User: The target is the halobacterial output domain-containing protein from Natrinema.

Target sequence: MNTDADQITIDATSSPSESIVMEIAKRDNTSPFEMQPLYEVIDPEALDTLFKRGMKGDVMFEYAGYEVTVTGSTSNEILLSGADGE

Starting binder: SDRLIERAVRLAELFGIRTLERFLERMAAADDELDEELRELYREILEFFRRNPDRVRRAYEEIRRRR

Folding the sequences together gives this model.
Amino acid sequence: MNTDADQITIDATSSPSESIVMEIAKRDNTSPFEMQPLYEVIDPEALDTLFKRGMKGDVMFEYAGYEVTVTGSTSNEILLSGADGE
Amino acid sequence: SDRLIERAVRLAELFGIRTLERFLERMAAADDELDEELRELYREILEFFRRNPDRVRRAYEEIRRRR
């Protein structure tokens, strides 16, 4: 059931990499141990560091069939859009 | 066992080695979000990581080197 073309704002007080993985795992009804390693797409520690330092601009990438946007603002916004899943 | 190292490295590949302990603490405490078997696995991995951080870090760095 892929009805999640909306933007979902995730509270990433701990880390955006954690929030992204866990939200997708929840949506796909799977576990982190069965998911594509995030590091194959983006360095999760680098992503977390950029996010915490409040970079200007966004980081966008495709992961696990989702379009992910990490906002560099202090608002801790992470946007997930449903993938063009097949 | 070697199974715990593999599991810890898998999670580090997802979340980064620097946040791994915090993630494991959250998952071990999340009673109503996970089944008991998975929560206990997270707890075992947490204890292993706390006792063997250098082994986990070394294994993680080995995997990253191949990227």
């Amino acid at each position: 059931m892929n009805t999640d073309a909306d933007q979902i704002t995730i509270d990433a007080t701990s880390s955006p990499s954690e929030s992204i993985v866990m939200e997708i795992a929840k949506r796909d009804n799977t576990s982190p141990f069965e998911m594509q390693p995030l590091y194959e797409v983006i360095d999760p520690e680098a992503l977390d560091t950029l996010f915490k330092r409040g970079m200007k601009g966004d980081v966008m990438f495709e992961y696990a069939g989702y379009e992910v946007t990490v906002t560099g603002s202090t608002s801790n916004e992470i946007l997930l859009s449903g993938a063009d899943g097949e | 066992s070697d199974r715990l190292i593999e599991r810890a490295v898998r999670l580090a590949e997802l979340f980064g080695i620097r946040t791994l302990e915090r993630f494991l603490e959250r998952m071990a405490a999340a009673d109503d979000e996970l089944d008991e078997e998975l929560r206990e696995l997270y707890r075992e991995i947490l204890e292993f990581f706390r006792r063997n951080p250098d082994r986990v870090r070394r294994a993680y760095e080995e995997i990253r080197r191949r990227r």

Model: All structures and outcomes here come from computational prediction, not from measurement.

User: In the first trial, does replacing the binder's Glu13 with Ala lose or gain affinity?

Model: It gains predicted affinity and becomes the running best. In helix 1, Glu13 lies against the target's Pro37 and Tyr39 and hydrogen-bonds to Tyr39. Ala keeps the backbone-to-backbone bond and the packing with Tyr39, suggesting that a small side chain lets the backbones meet comfortably.

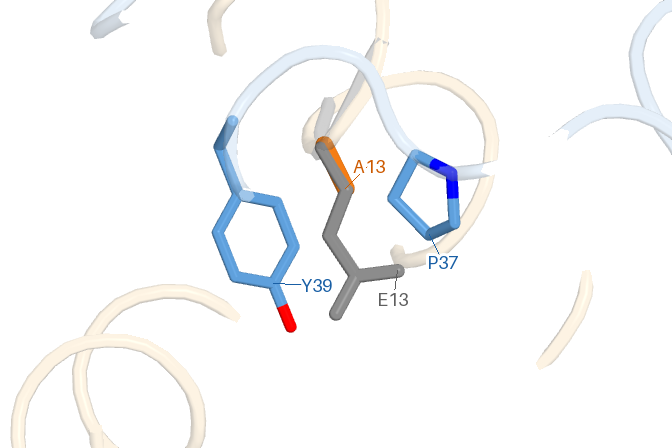
Glu13 to Ala beside the target's Pro37 and Tyr39, with the old side chain gray, the new one orange and target residues blue. Each close-up shows one of several predicted models, with close polar atoms joined by dashes; the description keeps to bonds found in a majority of the models.

User: Is Ile17 to Gly with Arg22 to Pro a gain-of-affinity pair?

Model: No, predicted affinity falls sharply, and the binder has no reliable placement. In helix 2, Ile17's backbone bonds to the target's Glu45, and Arg22 bonds to the backbone of the target's Thr13. Glycine and proline both tend to destabilize helices, so either could be responsible.

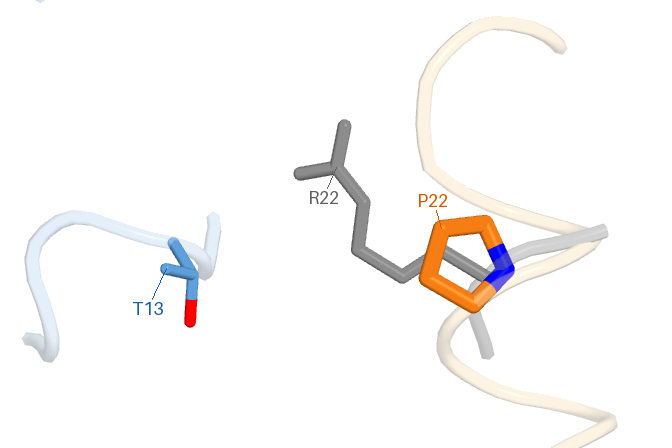
Arg22 to Pro near the target's Thr13, overlaid on the earlier pose.

User: Tell me whether Leu14 to His affects binding.

Model: It seems to: predicted binding improves, and His14 is kept. Leu14, in helix 1, nestles against the target's Val21, Pro32 and Pro37. His retains these, adds the target's Met35, and hydrogen-bonds to its Tyr63 and the backbone of its Pro32 and Leu38. The ring appears to fill the site while satisfying polar groups that leucine cannot.

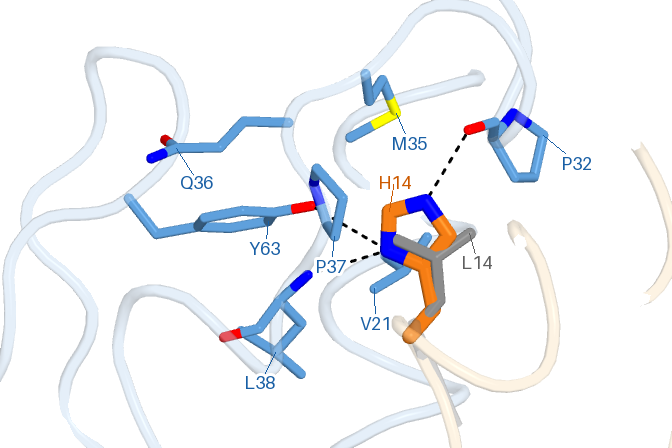
Leu14 to His among the target's Val21, Pro32, Met35, Pro37, Leu38 and Tyr63.

User: Does Ile63 to Val lose or gain affinity against the running best?

Model: Neither, by prediction, so Ile63 stays. It rests on the target's Tyr39 from helix 4, whereas the shorter Val only grazes the ring. That contact seems to contribute little.

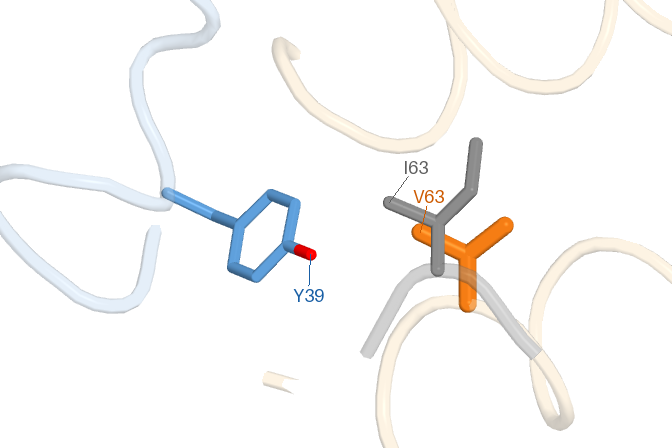
Ile63 to Val beside the target's Tyr39.

User: Is Ala13 to Ile a gain-of-affinity replacement?

Model: No, it greatly reduces predicted affinity. Ile keeps Ala's contacts with the target's Tyr39 and adds its Pro37, so the contacts alone don't explain the loss. Since Ala also beats Glu, bulk may be unwelcome where the backbones meet.

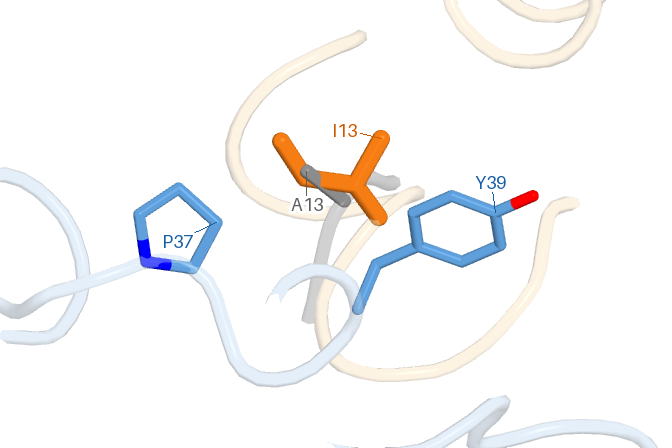
Ala13 to Ile beside the target's Pro37 and Tyr39.

User: Tell me whether Arg7 to Gln, Leu11 to Ala and Ile17 to Ala together affect binding.

Model: They seem to: predicted binding is far weaker, with no dependable docked structure. In helix 1, Arg7 and Leu11 cover the target's Phe33, and Leu11 also meets its Pro32. Shortening them may uncover that hydrophobic patch, though the change at Ile17, beside the target's Glu45, could contribute.

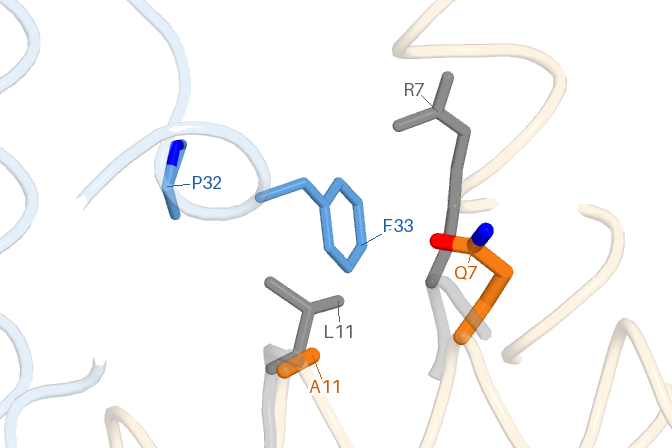
Leu11 to Ala and Arg7 to Gln near the target's Pro32 and Phe33.

User: Does His14 to Lys lose or gain affinity?

Model: It loses a great deal of predicted affinity, and the binding mode becomes uncertain. A flexible lysine probably cannot reproduce the ring's packing and hydrogen bonds, and it would put a charge into a largely nonpolar site that accepts both Leu and His.

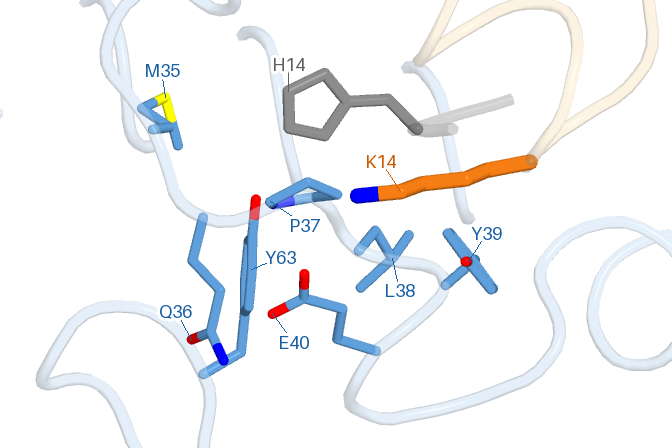
His14 to Lys near the target's Met35, Pro37, Leu38 and Tyr63, overlaid on the earlier pose.

User: Is Arg7 to Tyr with Leu11 to Ala a gain-of-affinity pair?

Model: No, predicted affinity drops steeply, leaving no trustworthy pose. Both replacements alter the cover over the target's Phe33. Ala11 recurs from the earlier trial, which points toward lost leucine packing, but it is never tested alone.

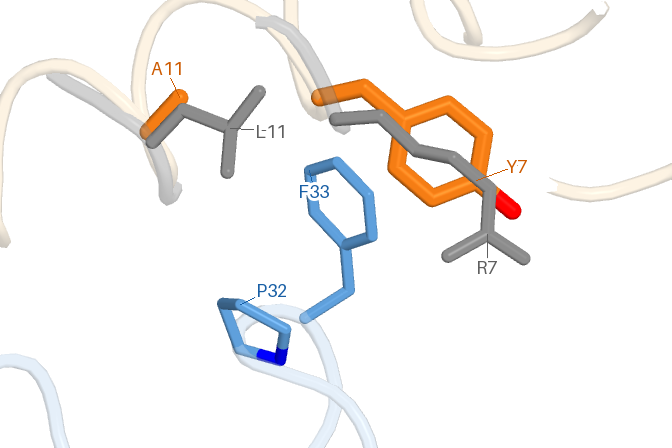
Leu11 to Ala and Arg7 to Tyr near the target's Pro32 and Phe33.

User: Tell me whether Arg10 to Glu, Leu11 to Phe and Ala13 to Val affect binding.

Model: They seem to: modelled binding weakens drastically, and no clear pose emerges. Arg10 lies across the target's Phe33 and Pro37 and bonds to its Met35 backbone. Glu reverses that charge against an acidic target, while Phe11 and Val13 may crowd helix 1's contact face. Their effects can't be separated.

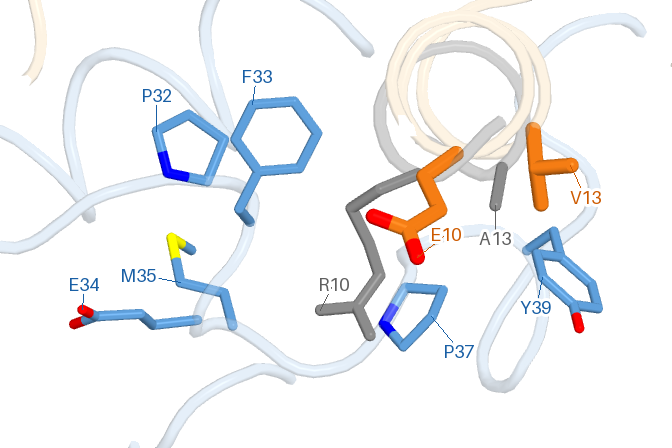
Arg10 to Glu and Ala13 to Val near the target's Phe33, Met35, Pro37 and Tyr39.

User: Does Thr19 to Arg with Leu41 to Arg lose or gain affinity?

Model: The pair gains predicted affinity and joins the running best. Thr19, in helix 2, has no lasting target contact, whereas Arg19 forms a salt bridge with the target's Asp48. In helix 3, Arg41 leans on the target's Phe33 as Leu did, and the binder's Leu38 now reaches the target's Ser31. Added positive charge may suit this acidic surface.

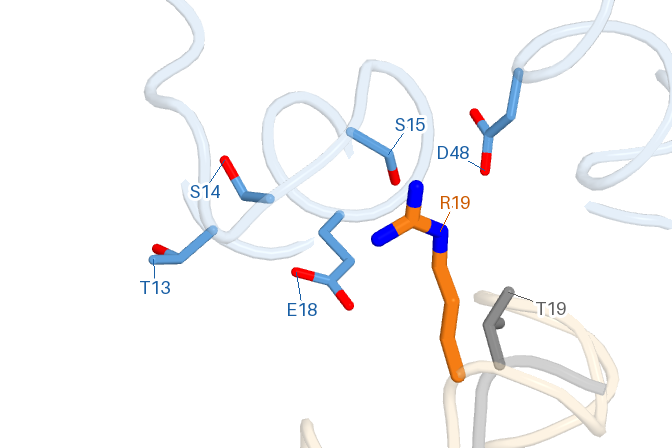
Thr19 to Arg near the target's Ser15, Glu18 and Asp48.

User: Is Arg19 to Ala with Arg41 back to Leu a gain-of-affinity pair?

Model: No, predicted affinity is about unchanged, and both arginines stay. Ala19 loses the salt bridge and only brushes the target's Glu18, while Leu41 still meets its Phe33. The binder's Leu38 and Ile63 also lose contacts. Neither arginine looks essential, so charge and the salt bridge don't readily explain the previous gain.

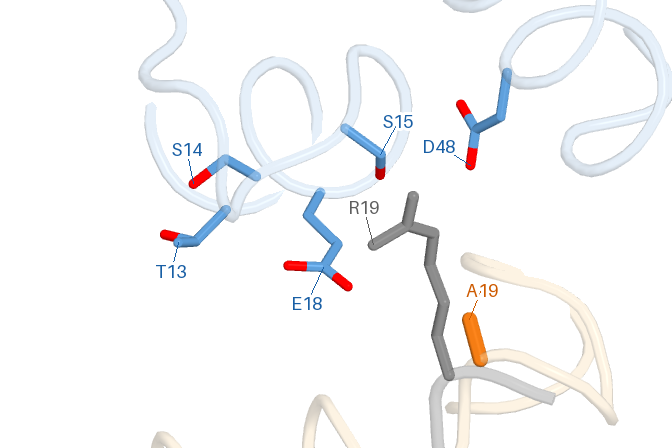
Arg19 to Ala near the target's Ser15, Glu18 and Asp48.

User: Tell me whether Tyr60 to Trp affects binding.

Model: It seems to: predicted binding improves, and Trp60 is carried forward. Tyr60, in helix 4, makes no consistent target contact, but the larger indole reaches the target's Tyr39. The binder's Ala13 and Ile63 stop packing there, so Trp apparently takes over that role.

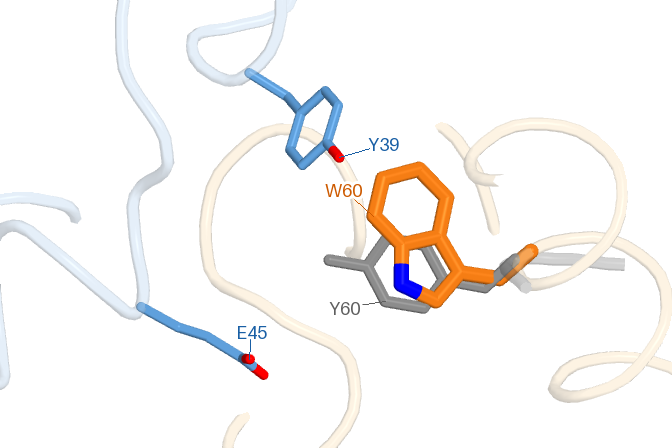
Tyr60 to Trp near the target's Tyr39 and Glu45.

User: Do Phe23 to Val, Arg64 to Lys and Arg67 to Met together lose or gain affinity?

Model: They gain predicted affinity, giving a new running best. In helix 2, Val23 keeps contact with the target's Glu18 but gives up its Met22, which the binder's Met27 picks up. The binder's Phe15 loses the target's Ser17. Lys64 settles against the target's Tyr39, which Arg64 only skimmed, and the terminal Met67 touches it as Arg67 did. Closer packing around that ring may help, but no single replacement can be credited.

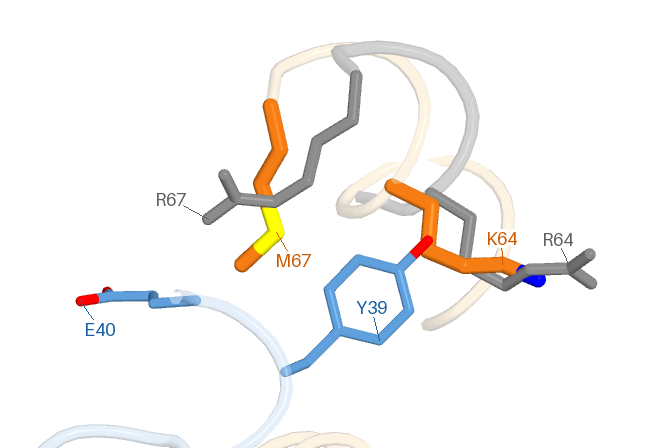
Arg67 to Met and Arg64 to Lys beside the target's Tyr39 and Glu40.

User: Is Trp60 to Phe a gain-of-affinity replacement?

Model: No, it reduces predicted affinity. Phe still touches the target's Tyr39, but probably covers less of it. Trp's advantage over both Phe and Tyr suggests that ring size matters here.

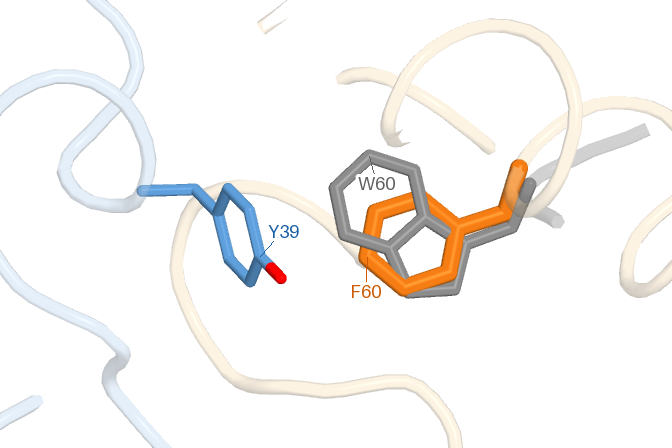
Trp60 to Phe beside the target's Tyr39.

User: Tell me whether Lys64 to Glu affects binding.

Model: It seems to: predicted binding weakens, so Lys64 stays. Glu trades packing on the target's Tyr39 for a hydrogen bond to it. That may be a poor exchange, especially with a negative charge approaching an acidic target.

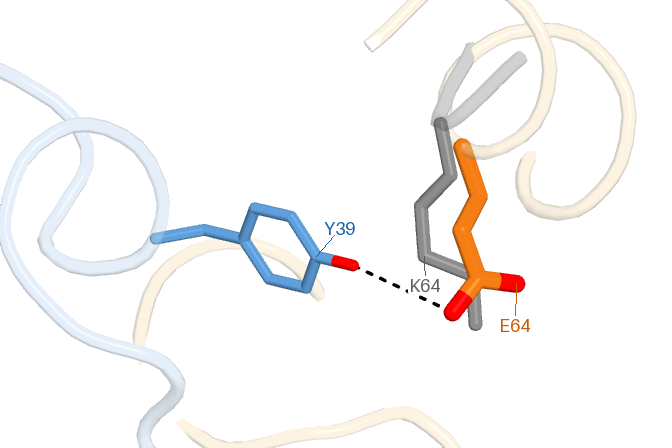
Lys64 to Glu beside the target's Tyr39.

User: Do Ala12 to Met, Ala13 to Gln and Phe15 to Tyr lose or gain affinity?

Model: They lose heavily in predicted affinity. Met12 gives up a faint contact with the target's Pro44. Gln13 keeps the backbone bond and adds the target's Pro37, while Tyr15 adds its Ser17 to Glu18 and Val21. Elsewhere, the binder's Leu38 and Lys64 lose their packing on the target's Ser31 and Tyr39, respectively. Bulk at position 13 is again a suspect, though not isolated.

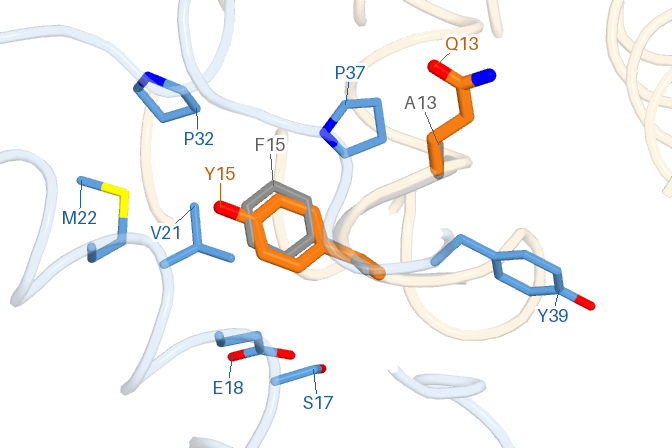
Phe15 to Tyr and Ala13 to Gln near the target's Ser17, Glu18, Val21, Pro37 and Tyr39.

User: Is Leu11 to Met, Leu38 to Met and Tyr42 to Phe a gain-of-affinity combination?

Model: No, predicted affinity is about the same, and the running best stands. All three still surround the target's Phe33, with Met11 and Phe42 also reaching its Pro32, while the binder's His14 loses its bond to the target's Tyr63. This patch appears to tolerate similarly sized hydrophobic side chains.

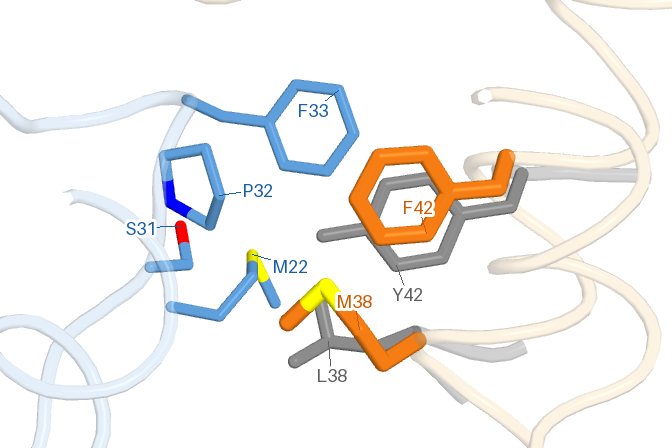
Tyr42 to Phe and Leu38 to Met near the target's Ser31, Pro32 and Phe33.

User: Which design is best overall?

Model: The one carrying Ala13, His14, Arg19, Val23, Arg41, Trp60, Lys64 and Met67. It is predicted to bind far better than the start, with a confidently modelled interface.

Final binder: SDRLIERAVRLAAHFGIRRLERVLERMAAADDELDEELRERYREILEFFRRNPDRVRRAWEEIKRRM

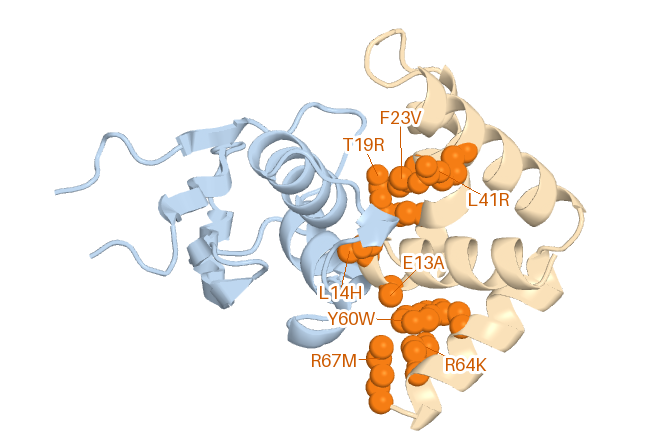
The whole final complex, with the target pale blue, the binder pale orange and side chains differing from the start as orange spheres.

User: What does this target want from a binder?

Model: The predictions favor a small residue at binder position 13, bonded backbone to backbone with the target's Tyr39, and His at 14, combining packing with hydrogen bonds. The binder's Phe15 sits alongside, on the target's Glu18 and Val21.

They also favor enclosing the target's Phe33 with hydrophobic side chains at binder positions 11, 38, 42 and 45, plus the long arms of Arg7, Arg10 and either Arg or Leu at 41. The target's Tyr39 is best covered by Trp60 and Lys64, with Met67 beside them. In the final model, the binder's Arg18 pairs with the target's Glu45, while Arg19 and Arg26 pair with its Glu18, although Arg19 seems dispensable.

The predictions disfavor bulk at binder position 13, Lys at 14, smaller rings at 60 and Glu at 64. On evidence from combined replacements only, they also argue against Ala at 11, Glu at 10, and Gly or Pro in helix 2.